The target is a DUF4183 domain-containing protein from Flavobacteriaceae.

Target sequence: MDNVTGDPGAGNESTVEEVVQAIAPITSRAARVFYPPSIAIDASTNGTFTINLYNEYTTQFATPVAVSTGAPNAIPTYAATDLYYYVTFADSTVFNTGTMSIDGNGVLTYTIIGQPTDLNALINVVFVVK

Starting nanobody, numbered sequentially along its chain: QVQLVESGGGLVQAGDSLRLACAASGITISNYAIGWFRQAPGKEREYIARILFDGSDTYYADSVKGRYTISRDNAKNTAYLQMNSLKPEDTANYYCAAIEPGRNLDAEEGYKYWGQGTQVTVSS

Backbone model:
């Protein structure tokens, strides 16, 4: 079995800490790709706009509408510079996907070229922990 | 009180260069996108360039693309417009403006703060 941080060998791990260090990169990678909260894009007007995908994520995670018994009031978040940001899909009848860009802090720049029936546009966003 | 103050305008000859500056006070410019507009006599104001918050994304109108370069120095709370290969048709009052996140960058009415303008005159 390949080890993400190297191959310390299962027989050479003498403590719980050594086992955690050997498997931590693997488990961290498994949790590194996620869907952020849904983000509403107002497509009612043509033009070029920005939305801070990171701030939308942290705002929703900081103030959940409801939490289960005993859960902390806020969900943990990564720092803006700890993430890569992806738009994996955008409706090309609404967005000019050729001009779409995202900066290193999660600010998406997008251009609306058409209106969907409900004035809300379908866009898929994925975050990846660096 | 928020102020944007343009400077660096003047009278130059065709082919010359000028560098305009837009110094901001009362706001932290890194929280705003900065646009440059110009208005020639008898014409409507033209949106010519824009730079996003950290400088990573820029826009230029076709009329100036390749000749103008927008930049910002957030530490100095200032934006700049470098204008090269100037032509007589570039003669105009030049304005910088700041727009909040989420507003329509292409729409003049979305820009919240405006400078008073600096005149650029290009003689042949």
């Amino acid at each position: 079995m390949d080890n993400v941080t190297g191959d310390p060998g299962a027989g050479n791990e003498s403590t719980v800490e050594e086992v955690v260090q050997a498997i931590a990169p693997i488990t961290s990678r498994a949790a590194r790709v996620f869907y952020p909260p849904s983000i509403a894009i107002d497509a009612s007007t043509n033009g070029t706009f920005t939305i801070n995908l990171y701030n939308e994520y942290t705002t929703q995670f900081a103030t959940p509408v409801a939490v289960s018994t005993g859960a902390p009031n806020a969900i943990p978040t990564y720092a803006a510079t700890d993430l890569y940001y992806y738009v994996t899909f955008a409706d090309s009848t609404v967005f000019n996907t050729g001009t779409m860009s995202i900066d290193g802090n999660g600010v998406l720049t997008y251009t609306i070229i058409g209106q969907p029936t409900d004035l809300n546009a379908l866009i898929n966003v994925v975050f990846v922990v660096k | 009180q928020v102020q944007l103050v343009e400077s660096g305008g003047g009278l130059v000859q065709a082919g010359d260069s000028l560098r305009l500056a837009c110094a901001a006070s009362g706001i932290t410019i890194s929280n705003y996108a900065i646009g440059w507009f110009r208005q020639a006599p008898g014409k409507e104001r033209e949106y010519i360039a824009r730079i996003l918050f950290d400088g990573s994304d820029t826009y230029y109108a076709d009329s100036v693309k390749g000749r103008y370069t927008i930049s910002r120095d957030n530490a100095k709370n200032t934006a700049y417009l470098q204008m090269n290969s100037l032509k007589p048709e570039d003669t105009a009052n030049y304005y910088c403006a700041a727009i909040e996140p989420g507003r329509n960058l292409d729409a003049e009415e979305g820009y919240k703060y405006w400078g008073q303008g600096t005149q650029v005159t290009v003689s042949s």

All structures and effects on binding described here are computed predictions, not measurements.

## Variant 1

The edit is Phe53 to Tyr in the binder's CDR2, where the ring rests against target Thr50 and Val107. Predicted affinity is essentially unchanged, and the starting design remains the running best. Tyrosine keeps the Val107 contact and hydrogen bonds to Thr50, a polar link that apparently brings no net benefit.

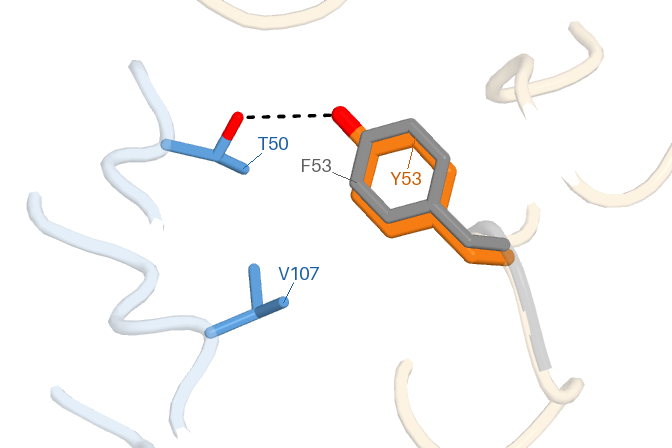
Phe53 to Tyr beside target Thr50 and Val107, with the old side chain gray, the new one orange and target residues blue. Throughout, dashed lines are the polar contacts of just the one model drawn; the description keeps to bonds found in a majority of the models.

## Variant 2

Binder Phe53 to Ile is paired with Asp106 to Tyr in CDR3. Phe53 touches target Thr50 and Val107, while Asp106 lies against Gly47 and Thr48, hydrogen bonding to the latter's backbone and side chain. The variant is far less likely to bind, by the model, and is dropped. It cannot be placed reliably, and either the lost ring or the lost carboxylate could be responsible.

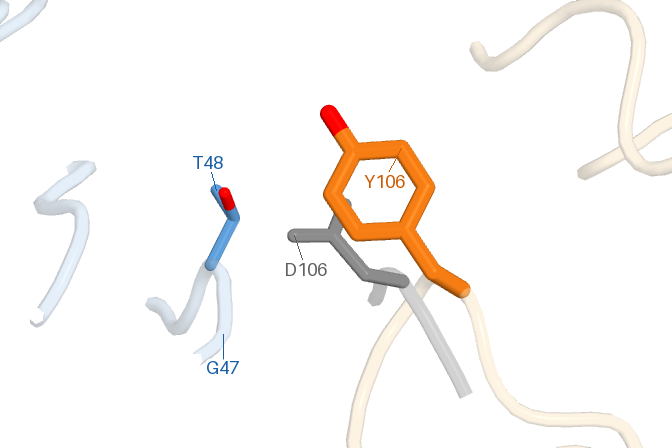
Asp106 to Tyr near target Gly47 and Thr48, overlaid on the earlier design's pose.

## Variant 3

Two CDR3 edits come together: Arg103 to Gln and Asp106 to Asn. Arg103 grazes target Thr48 and Phe49, and Asp106 hydrogen bonds to Thr48. The pair is predicted to impair binding and is not kept. The pose is uncertain. Each edit removes a charge, but their effects cannot be separated.

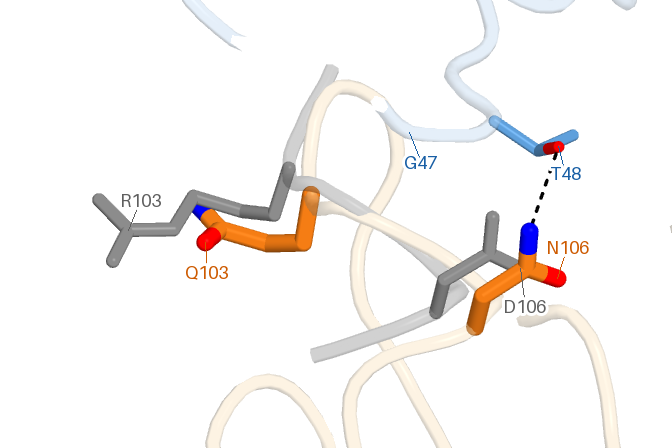
Asp106 to Asn and Arg103 to Gln, with target Gly47 and Thr48.

## Variant 4

Binder Leu52 to Ile, in CDR2, accompanies Arg103 to Lys. Leu52 sits against target Thr50 and Thr109, whereas Arg103 only brushes Thr48 and Phe49. Predicted affinity rises sharply, making this the running best. Both new residues contact those same partners only lightly, and binder Asp57 now meets target Thr109. These small shifts hardly explain so large a gain.

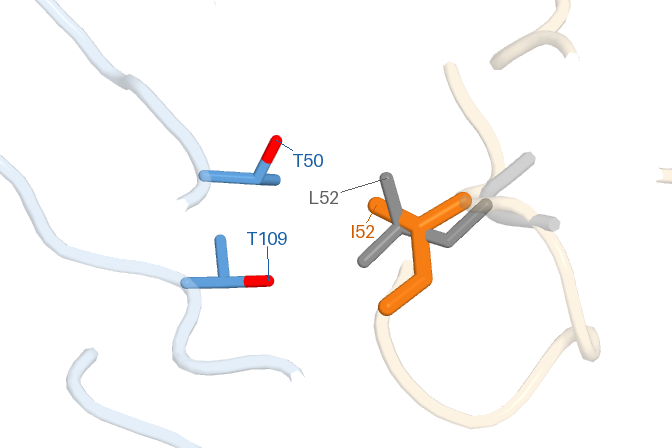
Leu52 to Ile beside target Thr50 and Thr109.

## Variant 5

The CDR2 edits are Phe53 to Tyr and Asp54 to Thr. Phe53 touches target Thr50 and Val107, and Asp54 presses against the like-charged target Asp103. The modelled interface improves, and both edits are carried forward.

Tyr53 retains the Val107 contact, binder Thr54 and Ser56 both hydrogen bond to target Asp103, and Ile52 settles against Thr50. Since Tyr53 alone was neutral earlier, the likely cause is the exchange of a repelling carboxylate for a hydroxyl donor at position 54.

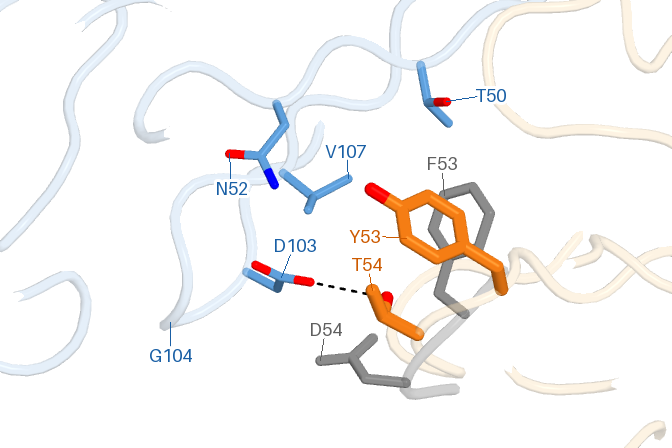
Phe53 to Tyr and Asp54 to Thr, with target Thr50, Asp103 and Val107.

## Variant 6

Gly110 to Ser alters a CDR3 residue with no persistent target contact. The edit is expected to enhance affinity and joins the running best. Serine also makes no lasting contact, so any benefit is presumably indirect, perhaps through a less flexible loop.

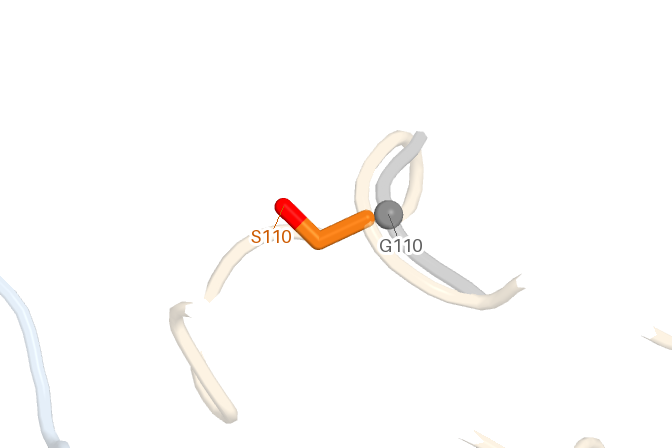
Gly110 to Ser, with no target residue near enough to be drawn.

## Variant 7

In CDR3, Pro101 to Tyr is combined with Asn104 to Lys. Pro101 skims target Thr50, while Asn104 hydrogen bonds to the backbones of Asn46 and Thr48 and leans on Phe49. The modelled interface deteriorates severely, and neither edit is kept.

Tyr101 reaches target Thr50, Ile51, Asn52 and Val107, but Lys104 loses the Thr48 bond. The hydrogen bonds from binder Gly102 to Thr50 and from Ser56 to target Asp103 also vanish. The added contacts, including one between binder Asp57 and target Thr109, apparently cannot replace them.

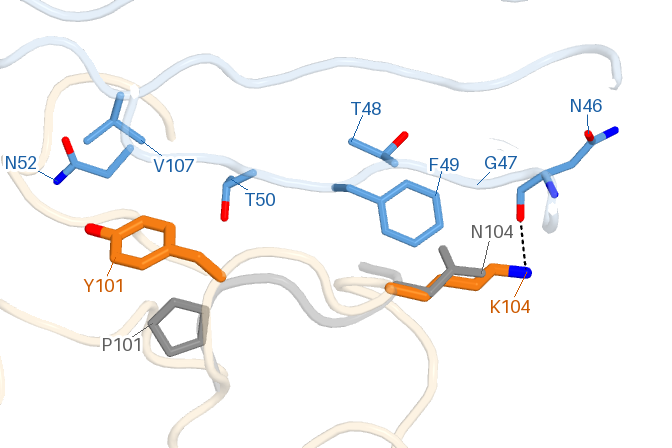
Asn104 to Lys and Pro101 to Tyr, with target Asn46, Thr48, Phe49 and Thr50.

## Variant 8

Ile52 to Leu restores the binder's original residue where isoleucine touches target Thr50. Predicted affinity falls steeply, so Ile52 stays. Leucine still meets Thr50, and Tyr53 gains a hydrogen bond to it, but Thr54 loses its bond to target Asp103 and Asp57 leaves Thr109. Isoleucine's branching near the backbone may position CDR2, suggesting that it contributed to the gain in variant 4.

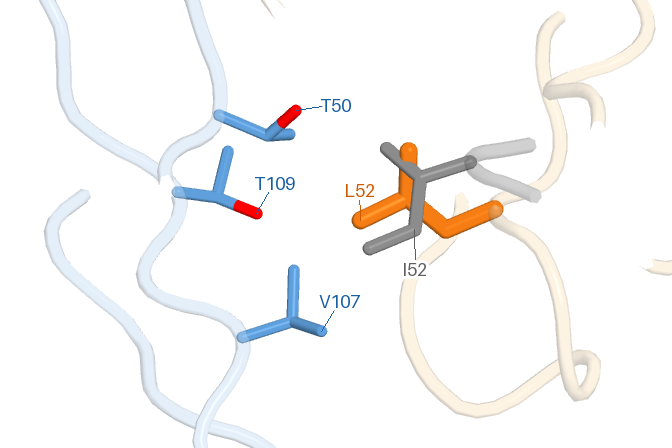
Ile52 to Leu among target Thr50, Val107 and Thr109.

## Variant 9

Ile52 to Thr puts a smaller, polar side chain at the same contact with target Thr50. This is expected to reduce affinity and is set aside. The contact survives, and the loss is milder than with leucine, perhaps because threonine shares isoleucine's branching while offering less nonpolar surface.

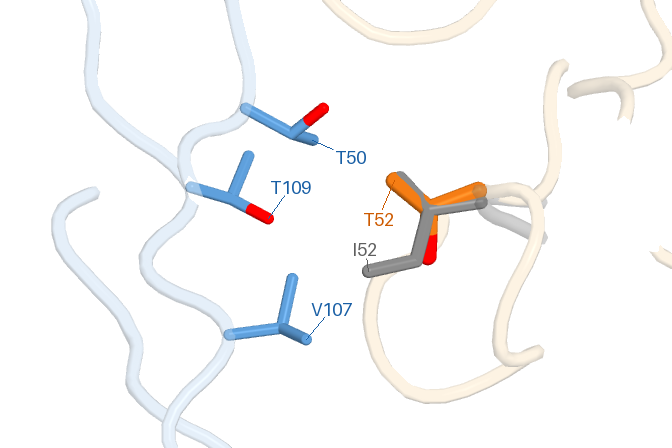
Ile52 to Thr among target Thr50, Val107 and Thr109.

## Variant 10

Binder Lys103 to Arg comes with Asn104 to Leu. Lys103 lies at the fringe of target Thr48 and Phe49, and Asn104 bonds to the Asn46 and Thr48 backbones. By the model, binding becomes much less likely, and the running best stands. No dependable pose emerges. Leucine cannot form the amide's hydrogen bonds, although arginine may also contribute.

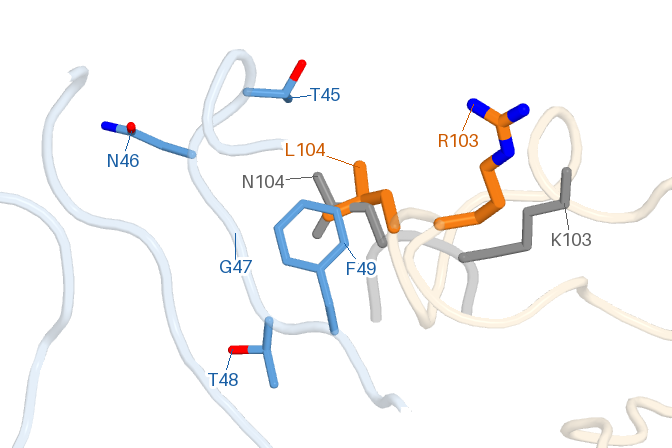
Asn104 to Leu and Lys103 to Arg beside target Thr45 through Phe49.

## Variant 11

The binder edits are Tyr53 to Trp and Gly102 to Thr. Tyr53 rests on target Val107, and the Gly102 backbone hydrogen bonds to Thr50. Together they are predicted to impair binding greatly, and both are discarded.

Trp53 touches Thr50 and Val107, but Thr102 has no stable contact. The backbone bond to Thr50 passes to binder Pro101, and Ile52 loses its hold there. Either bulkier residue may displace the loops.

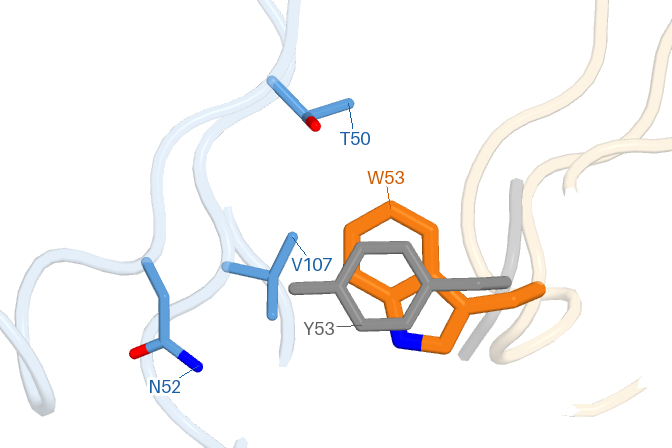
Tyr53 to Trp beside target Thr50, Asn52 and Val107.

## Variant 12

Tyr53 to Met and Thr54 to Asn alter binder neighbors that both touch target Val107, with Thr54 also bonding to Asp103. A large fall in predicted affinity leaves the running best unchanged. Asn54 preserves the Asp103 bond, but both residues leave Val107, and Met53 meets Thr50 while Ile52 loses it. Leaving the nonpolar valine uncovered may be the cost.

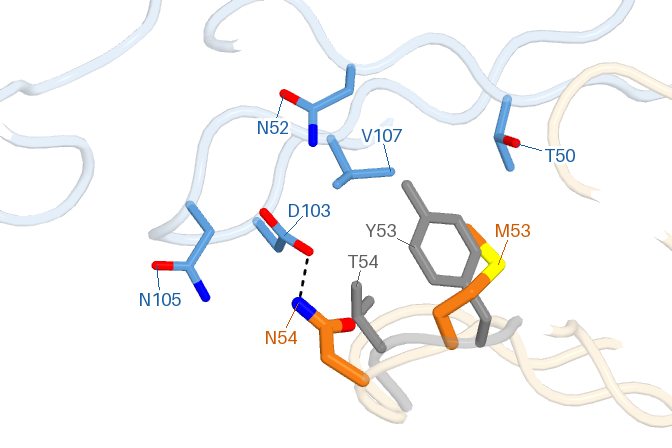
Thr54 to Asn and Tyr53 to Met, with target Thr50, Asp103 and Val107.

## Variant 13

Asp106 to Leu replaces the binder carboxylate that hydrogen bonds to target Thr48 and lies against Gly47. The modelled interface deteriorates, so aspartate is retained. Leucine touches both residues but forms neither hydrogen bond, suggesting that filling the space is not enough here.

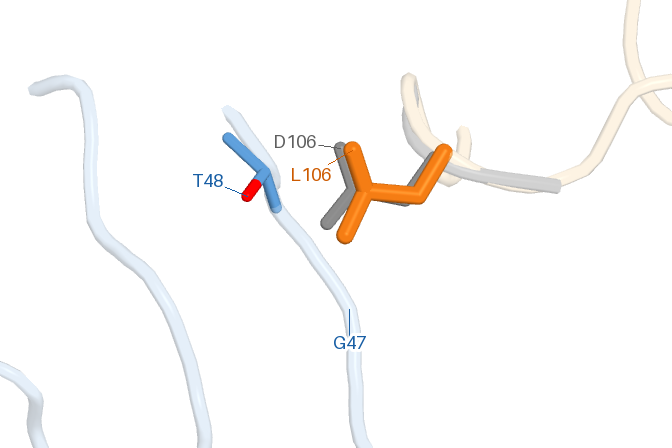
Asp106 to Leu beside target Gly47 and Thr48.

## Variant 14

Ile52 to Arg introduces a long, charged side chain where the binder meets target Thr50. Predicted affinity drops heavily, and the edit is not adopted. The model cannot settle on a pose, plausibly because arginine is too large and polar for a site that suits compact isoleucine.

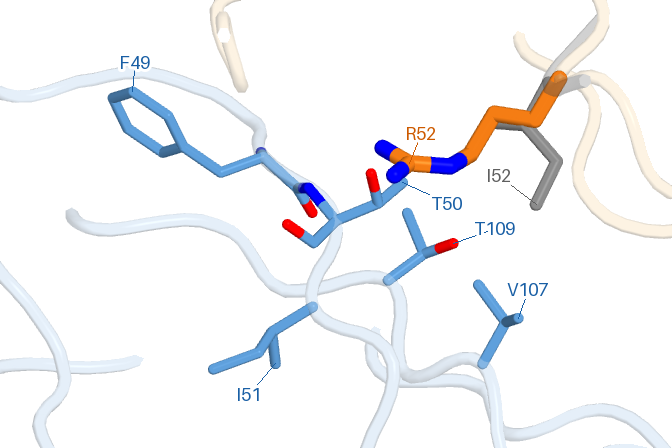
Ile52 to Arg near target Thr50, Val107 and Thr109, overlaid on the earlier design's pose.

## Variant 15

Ser56 to Ala in CDR2 is paired with Asn104 to Tyr in CDR3. Ser56 hydrogen bonds to target Asp103, and Asn104 to the Asn46 and Thr48 backbones. The pair is expected to reduce affinity greatly and is dropped. The binder's placement is unreliable, possibly because both loops give up a hydrogen-bonding group at once.

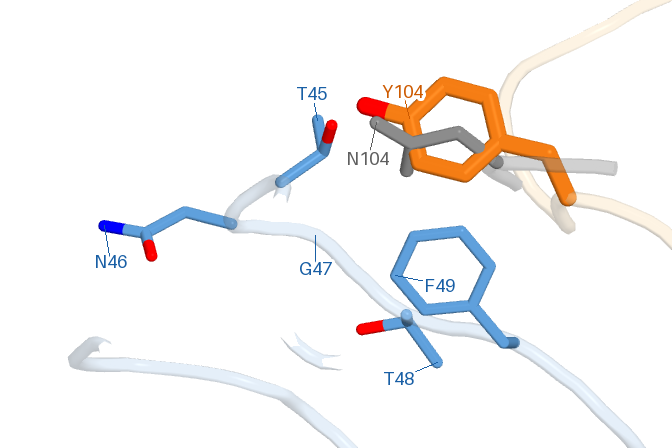
Asn104 to Tyr beside target Thr45 through Phe49.

## Variant 16

Binder Tyr53 to Val accompanies Gly102 to Leu, at the contact with target Val107 and the backbone bond to Thr50, respectively. The model finds this variant far less likely to bind, and it is not carried forward. Val53 makes no consistent contact, while Leu102 only grazes Phe49 and Thr50, without the bond. Valine may be too short, and position 102 may lack room for a side chain.

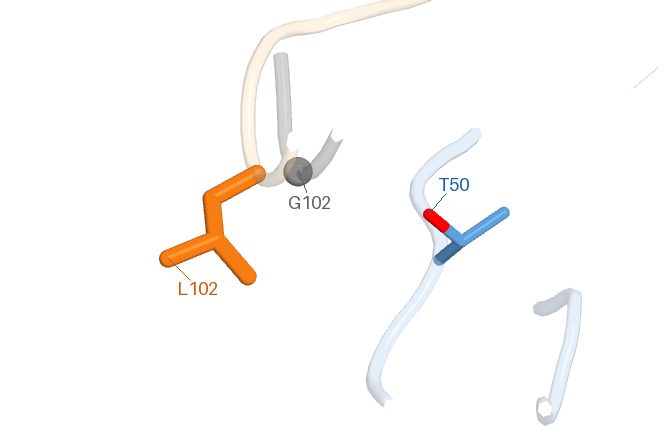
Gly102 to Leu beside target Thr50.

## Variant 17

The edits are Tyr53 to Phe and Asp57 to Tyr in CDR2. Tyr53 touches target Val107, while Asp57 hydrogen bonds to Ser101 and contacts Thr109. The modelled interface deteriorates markedly, and the running best is unchanged.

Both nonbonded contacts persist and binder Arg50 reaches target Thr48, but the Ser101 bond disappears and Ile52 leaves Thr50. Because Phe53 and Tyr53 were interchangeable in variant 1, replacing Asp57 is the likelier cause.

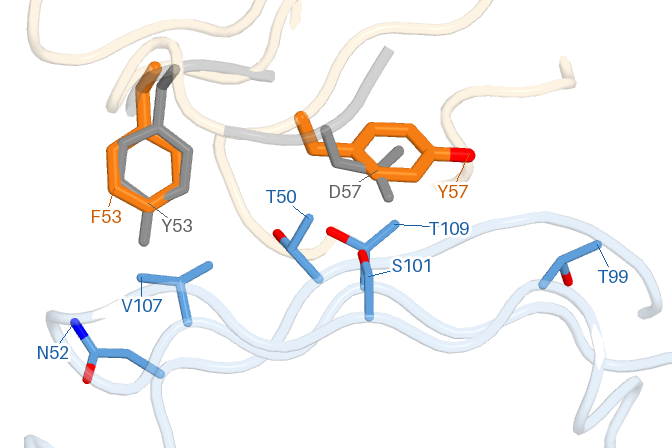
Asp57 to Tyr and Tyr53 to Phe, with target Thr50, Ser101, Val107 and Thr109.

## Overall design

The best design is variant 6, carrying Leu52 to Ile, Phe53 to Tyr, Asp54 to Thr, Arg103 to Lys and Gly110 to Ser. Its interface is confidently modelled, and its predicted affinity is far above that of the start.

Final sequence: QVQLVESGGGLVQAGDSLRLACAASGITISNYAIGWFRQAPGKEREYIARIIYTGSDTYYADSVKGRYTISRDNAKNTAYLQMNSLKPEDTANYYCAAIEPGKNLDAEESYKYWGQGTQVTVSS

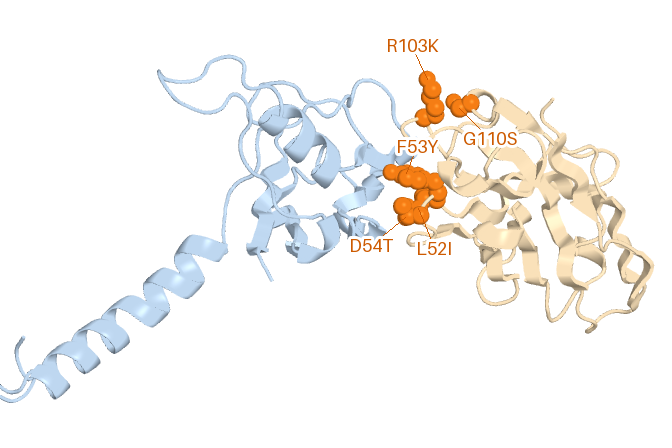
The final complex, with the target pale blue, the binder pale orange and side chains that differ from the start as orange spheres.

In CDR2, the predictions favor compact, branched Ile52 against target Thr50 and an aromatic Tyr or Phe at position 53 over Val107. They favor neutral hydroxyls, Thr54 and Ser56, facing target Asp103, with Asp57 accepting a hydrogen bond from Ser101.

In CDR3, they favor hydrogen bonds along target Asn46 to Thr50, made by the backbones of Gly102 and Leu105 and by the small polar residues Asn104 and Asp106. Ser110 appears to help without direct contact.

The predictions argue against a negative charge facing target Asp103, against Leu, Thr or Arg at binder position 52, and against trading Asp106 for a hydrophobic residue. Larger side chains at binder positions 57, 102 and 104 also appear best avoided, though these were tested only alongside other edits.